# Side-chain swaps in a minibinder against CoA pyrophosphatase

The target is CoA pyrophosphatase from Pseudomonadota.

Target sequence: MSAALLEDLTSLDPESLRARIRARVLAEPTFDVGYDWRLASISASAAQRPRRPFPDSPVHAAVLVPLVERTSGITVLLTQRASHLKTHAGQISFPGGRIEPQDVDPVAAALREAEEEIGLARDRVEIVGFLPDHLVISGFRVTPVVAFVQPEFSLTIDATEVEEAFEMPLAHVLEPRNHLPRTRWFDGYEVEFTDLAFESRIIWGATAGMLLTFYRMLGASRP

Starting binder sequence: RKLTFEERLEKFVELVKEAFEEEGENAKLLPVYNRIVKKFDFDFAEFEVAFEEAYDAYEEFLRQ

Predicted starting complex, target first:
Amino acid sequence: MSAALLEDLTSLDPESLRARIRARVLAEPTFDVGYDWRLASISASAAQRPRRPFPDSPVHAAVLVPLVERTSGITVLLTQRASHLKTHAGQISFPGGRIEPQDVDPVAAALREAEEEIGLARDRVEIVGFLPDHLVISGFRVTPVVAFVQPEFSLTIDATEVEEAFEMPLAHVLEPRNHLPRTRWFDGYEVEFTDLAFESRIIWGATAGMLLTFYRMLGASRP
Amino acid sequence: RKLTFEERLEKFVELVKEAFEEEGENAKLLPVYNRIVKKFDFDFAEFEVAFEEAYDAYEEFLRQ
Repeated sequence: MSAALLEDLTSLDPESLRARIRARVLAEPTFDVGYDWRLASISASAAQRPRRPFPDSPVHAAVLVPLVERTSGITVLLTQRASHLKTHAGQISFPGGRIEPQDVDPVAAALREAEEEIGLARDRVEIVGFLPDHLVISGFRVTPVVAFVQPEFSLTIDATEVEEAFEMPLAHVLEPRNHLPRTRWFDGYEVEFTDLAFESRIIWGATAGMLLTFYRMLGASRP
Repeated sequence: RKLTFEERLEKFVELVKEAFEEEGENAKLLPVYNRIVKKFDFDFAEFEVAFEEAYDAYEEFLRQ
């Protein structure tokens, strides 16, 4: 979907943006769809496009997409992962992880992980819906759980997993000038990625992909 | 003792590079990555770093 087809979301006041979010997120997870997220932007007229060679049995994970309802505007609560590598800063990611046997559904997993990693209390969180499952190359199928979060929360960081939690204005994601597209070529595929730069941070990989999917869902024209 | 992520990643990259050299001009990134990564117990975030390292190794291999 090209940027020319997307509504300018940066002009919505917070209440209008909240209503848009509720209207556009999916009511149910999409676990059973053989979905290649990088092909989601391809036109419907390409109905017979070959699927990428993804694993047959990806590990199922869930993440919380925590949208903090501040009076100044909605923010996204993100983590900087703890890094044990001299040459890599920790990734920016949503709270989340593998769905475990005790989790009754992806929502339970996302809430459990958020509480474990950053101490976000479940009673601060209102689940509103889902983004499409995000298939990470050769490893994970991620169910993104979208939630509103009351701003009066306290966090307790598990320093073994998380270096820092921080908030990024949702408006930053909704401004296409902040989207940094790039292309990779391998195995005969042209694969498009988009990074997000925020202050001194670069958001990349699955986190950036899910944020961009969210952006496109919010701005897409209804037929 | 349990290996650190850094130690596991170094071994992973070594194996990936060895596989590219063994397969030569026919080497493909995803088949090599998928075969090698299964030998490691990476968590969600670790997989993404491992893929980036494999991609960098593949690009270097192609430039030779």

All structures and binding effects described here come from computation, not measurement.

## F44M and A45N

Is the candidate with F44M and A45N predicted to bind more or less avidly than the starting design?

Result: More avidly, so both swaps are kept. In binder helix 3, Phe44 lies against target Val136, Phe140, Val142 and Ala206, whereas Met44 meets Val63 and Phe140. Binder Asn45 rests against target Arg81, which alanine only grazed. A flexible chain may suit the hydrophobic pocket, but this pair cannot separate the two contributions.

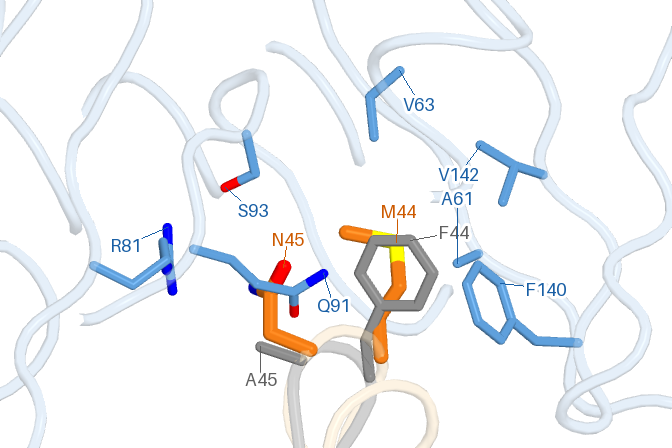
F44M and A45N near target Val63, Arg81, Phe140 and Val142, with old side chains gray, new ones orange and target residues blue. Dashes in these pictures mark polar contacts in a single prediction; only those that persist from model to model count as bonds in the text.

## L29Q and E48I

Are L29Q and E48I likely to strengthen binding?

Result: No, they are predicted to weaken it greatly. Binder Leu29 normally touches target Phe186, while binder Glu48 hydrogen-bonds to target Gln91 and the Ala206 backbone. Isoleucine cannot make those side-chain bonds, and glutamine is more polar than leucine. The candidate cannot be placed reliably on the target, and either swap could be responsible.

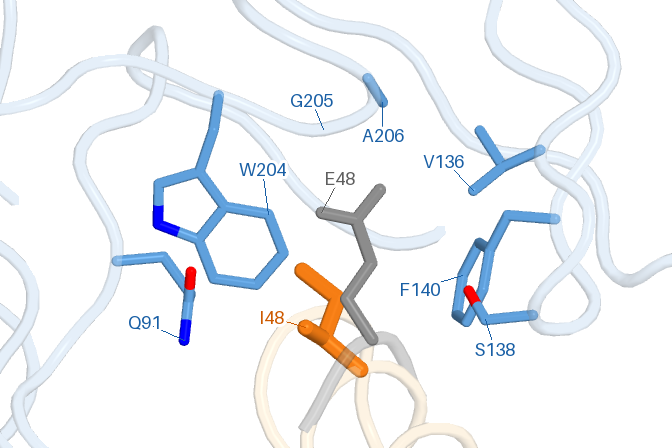
E48I with target Gln91, Trp204, Gly205 and Ala206.

## V49I

Is V49I bad news for predicted binding?

Result: Neither good nor bad, so valine stays. Binder Val49, in helix 3, only brushes target Leu85 and Gln91. Isoleucine likewise just skims Leu85, so its extra carbon appears to add little here.

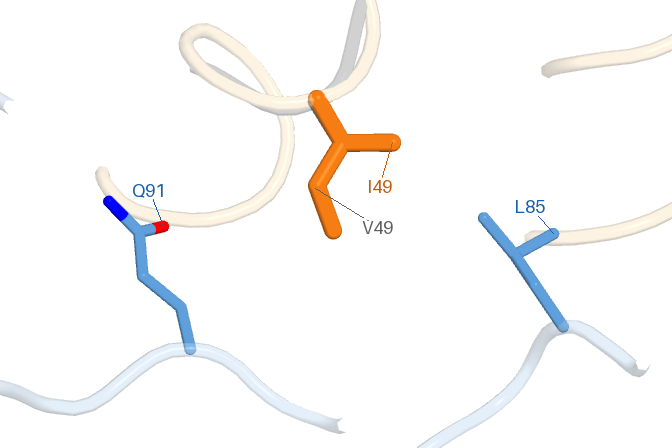
V49I beside target Leu85 and Gln91.

## F51E and E52L

With F51E and E52L, is binding expected to be tighter or looser than in the best design so far?

Result: Much looser, and the pair is dropped. Binder Phe51 contacts target Ile137, Ser138 and Phe186, but glutamate retains only Ile137. Binder Leu52 still touches target Trp204 but loses glutamate's salt bridge to target Arg184. Placing a charge on a hydrophobic patch and removing an ion pair could both be costly.

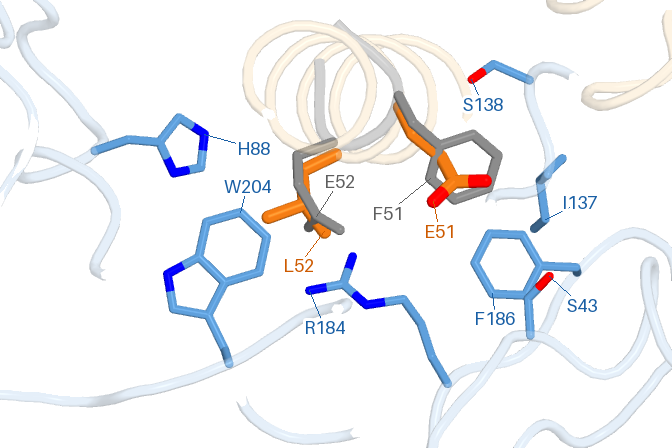
F51E and E52L with target Ile137, Arg184, Phe186 and Trp204.

## F51V and E53D

Are F51V and E53D likely to improve binding?

Result: No, they are predicted to weaken it, and neither is kept. Binder Val51 reaches target Ile137 but loses Ser138 and Phe186. Binder Asp53 preserves glutamate's hydrogen bond to target His88, making the lost aromatic ring the likelier cause, although the swaps are not tested separately.

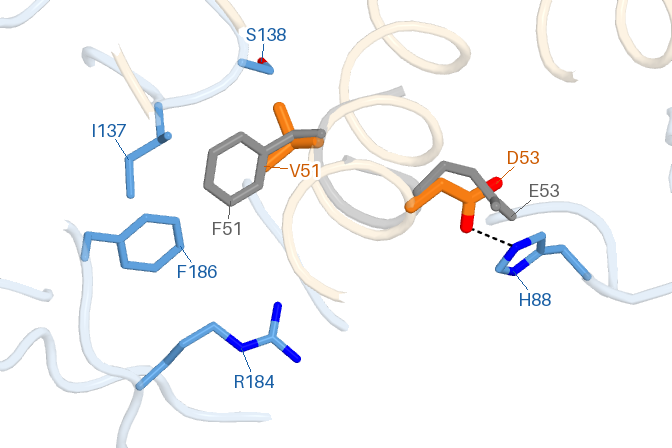
F51V and E53D with target His88, Ile137, Ser138 and Phe186.

## E53K and Y55L

Do E53K and Y55L spell trouble for binding?

Result: No, predicted binding is about the same, and the pair is not adopted. Binder Lys53 gives up the hydrogen bond to target His88, while binder Leu55 keeps tyrosine's contacts with target Arg184 and Phe186. Binder Asp56 and Glu59 gain salt bridges to that arginine, possibly offsetting the loss.

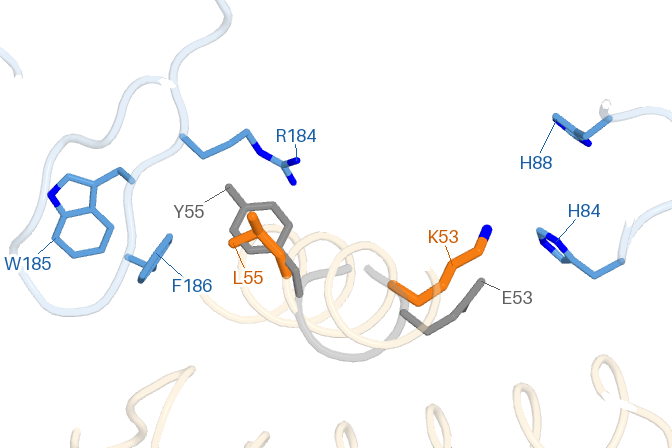
E53K and Y55L with target His88, Arg184 and Phe186.

## M44L

Should the M44L candidate bind more or less avidly than the best design so far?

Result: About equally avidly in the prediction, so methionine stays. Binder Leu44 keeps target Phe140 and trades Val63 for Val142. The pocket seems to accept either of these similarly sized hydrophobic chains.

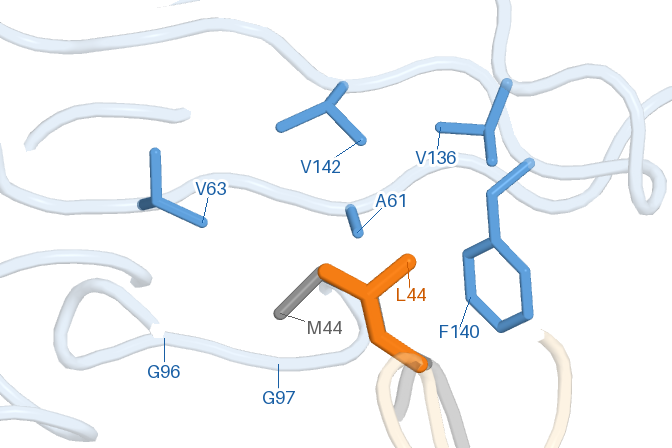
M44L among target Val63, Phe140 and Val142.

## L30F and M44L

Is stronger binding likely with L30F and M44L?

Result: No, weaker binding is predicted, and both are set aside. In binder helix 2, Phe30 keeps the backbone hydrogen bond to target Asp187 and gains Ile137, but loses Tyr189. Binder Leu44 behaves as it did alone, when it was neutral. That points to L30F, whose larger ring may fit this surface less comfortably.

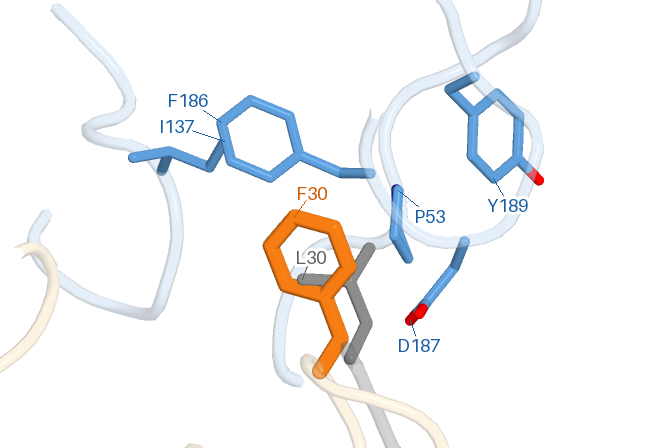
L30F with target Pro53, Ile137, Phe186, Asp187 and Tyr189.

## K28L and V49I

Are K28L and V49I bad news for predicted binding?

Result: No, they are good news, and both join the best design so far. Leu28, in a binder loop, touches target Asp187 as lysine did. Binder Ile49 now sits against target Leu85 and His88, and binder Asn45 gains contact with target Gln91. Since V49I alone was neutral, K28L or the combination seems responsible, though leucine's own contact does not explain why.

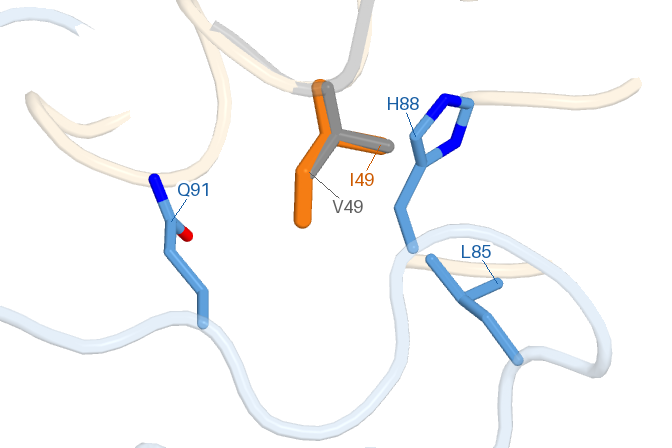
V49I with target Leu85, His88 and Gln91.

## L29G

Is the L29G candidate expected to hold the target more or less tightly?

Result: Far less tightly, so leucine stays. Binder Leu29, at the start of helix 2, touches target Phe186 and makes a backbone hydrogen bond to Asp187. Glycine keeps neither, and binder Tyr33 also loses its hold on target Ser138. Removing the side chain and freeing the backbone may unsettle this whole segment.

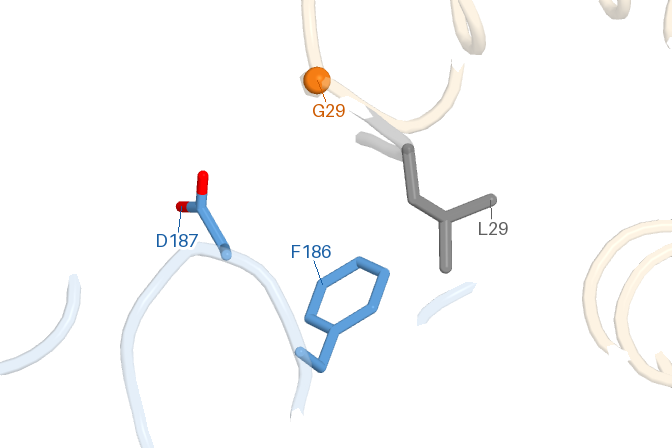
L29G beside target Phe186 and Asp187.

## M44F

Is M44F likely to strengthen binding?

Result: No, it is predicted to weaken it, and methionine remains. Restoring binder Phe44 adds target Ala61, Gly97 and Val142 to methionine's contacts. However, binder Glu48 loses its packing against target Val136, as does binder Glu53 against target His88. The rigid ring may shift how helix 3 sits, so touching more residues need not mean fitting better.

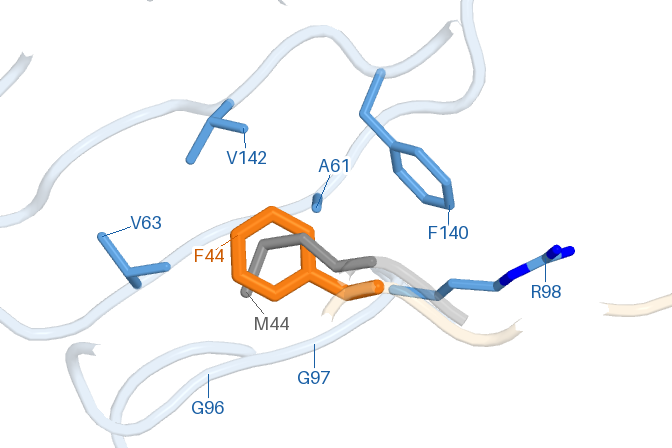
M44F among target Ala61, Val63, Gly97, Phe140 and Val142.

## I36V

Does I36V bode ill for predicted binding?

Result: Neither ill nor well, and it is not kept. Binder position 36, in helix 2, has no lasting contact with the target with either side chain, which may explain the tolerance. A new salt bridge between binder Lys38 and target Asp56 brings no evident benefit.

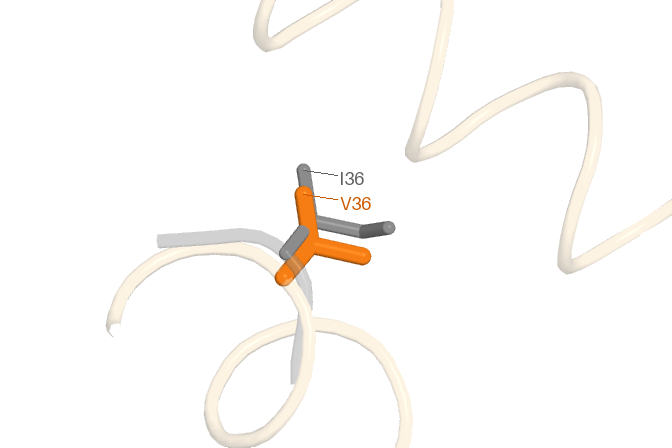
I36V, with no target residue near enough to be drawn.

## E48D and F51V

With E48D and F51V, is the candidate predicted to bind more or less avidly?

Result: Far less avidly, and both are rejected. Binder Glu48 normally hydrogen-bonds to target Gln91 and the Ala206 backbone, while binder Phe51 covers target Ile137 and Ser138. Both replacements are shorter and may fall short of those partners. No dependable bound structure emerges, so the new contacts and each swap's share remain unknown.

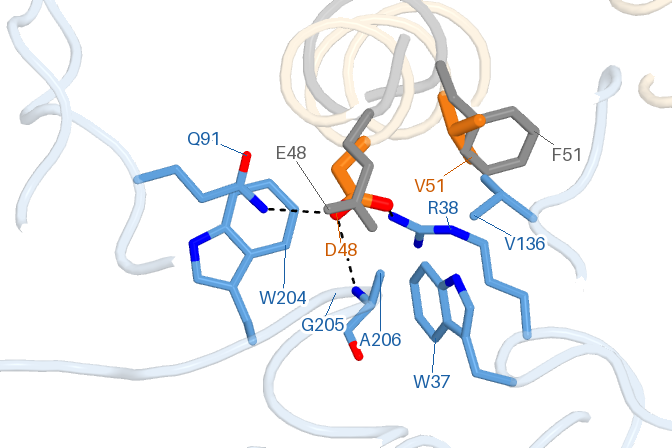
E48D and F51V with target Gln91, Val136, Trp204 and Ala206.

## L30I

Is L30I likely to tighten binding?

Result: No, it is predicted to be roughly neutral, so leucine stays. Binder Ile30 retains target Ile137, Phe186 and the backbone hydrogen bond to Asp187, while exchanging Pro53 for Phe54. An aliphatic chain of the same size appears to serve about as well.

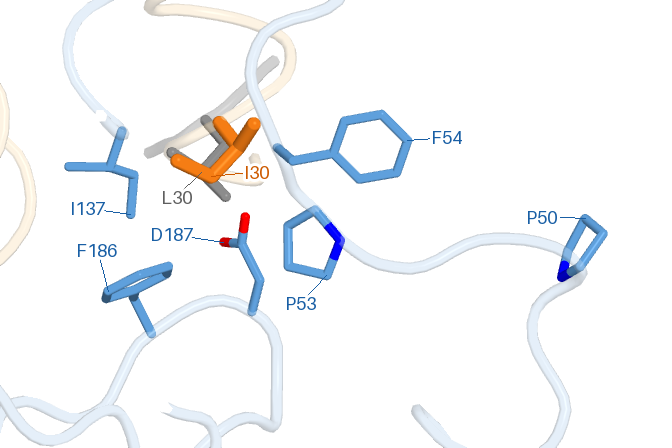
L30I with target Pro53, Phe54, Ile137, Phe186 and Asp187.

## L28D and M44L

Are L28D and M44L bad news for computed binding?

Result: Yes, they are, and neither is carried forward. Binder Asp28 puts a negative charge beside target Asp187, where leucine was uncharged. Binder Leu44 again trades target Val63 for Val142, and binder Ile49 loses target Leu85. Because M44L alone was neutral in an earlier design, repulsion between the aspartates is the likelier explanation.

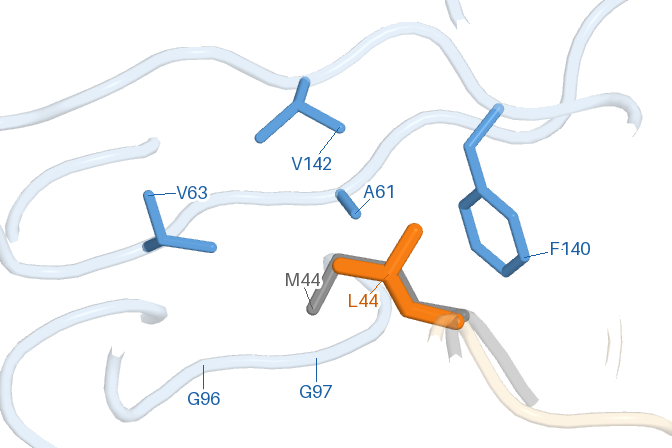
M44L near target Val63, Phe140 and Val142.

## F47R

Is the F47R candidate expected to bind more or less avidly than the best design so far?

Result: More avidly, and the swap is kept. In binder helix 3, Phe47 lies against target Val59, Ser138, Gly139 and Phe140. Arginine still leans on Ser138 and Phe140 and adds hydrogen bonds to the target backbone at Ser138 and Gly139. These bonds, which a phenyl ring cannot make, plausibly outweigh the contacts that binder Glu53 loses at target Thr87 and His88.

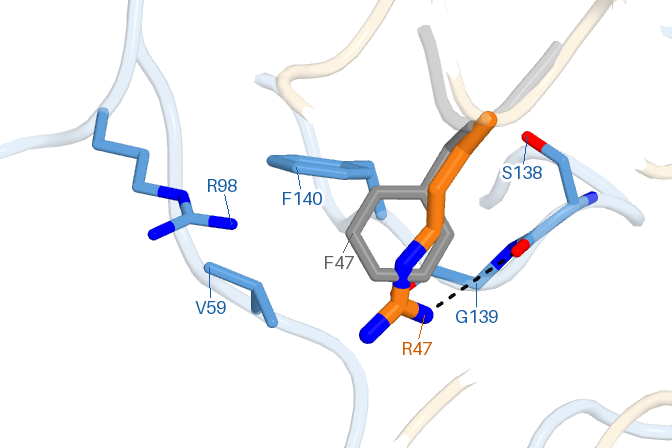
F47R with target Val59, Ser138, Gly139 and Phe140.

## Which design comes out best?

The overall best carries K28L, F44M, A45N, F47R and V49I. It is predicted to be a far better binder than the starting design, and its interface is modelled with confidence.

Final binder sequence: RKLTFEERLEKFVELVKEAFEEEGENALLLPVYNRIVKKFDFDMNEREIAFEEAYDAYEEFLRQ

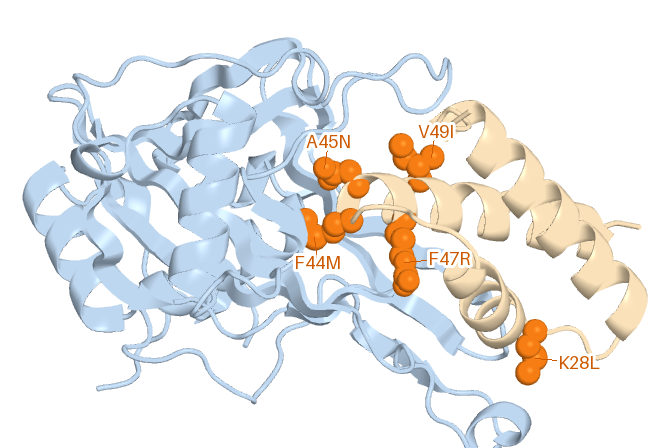
The final complex, with the target pale blue, the binder pale orange and side chains that differ from the start as orange spheres.

## What does this target want from a binder?

The predictions favor an interface carried mainly by binder helix 3. Position 44 suits methionine or leucine beside target Phe140, and position 47 suits arginine reaching the target backbone at Ser138 and Gly139. They also favor keeping binder Glu48 for its hydrogen bonds, Phe51 for its aromatic surface and Glu52 for its salt bridge, although that evidence comes from paired swaps. Binder Asn45 and Ile49 add contacts with target Arg81 and Leu85, respectively, but neither is shown to help alone.

A second foothold lies at target Phe186 and Asp187. Here the predictions favor leucine at binder positions 28 and 29, and leucine or isoleucine at 30.

They argue against glycine at binder position 29 and phenylalanine at 44. With less certainty, they also discourage an acid at 28, a bulky ring at 30, a shorter or nonpolar chain at 48, and a small or charged one at 51.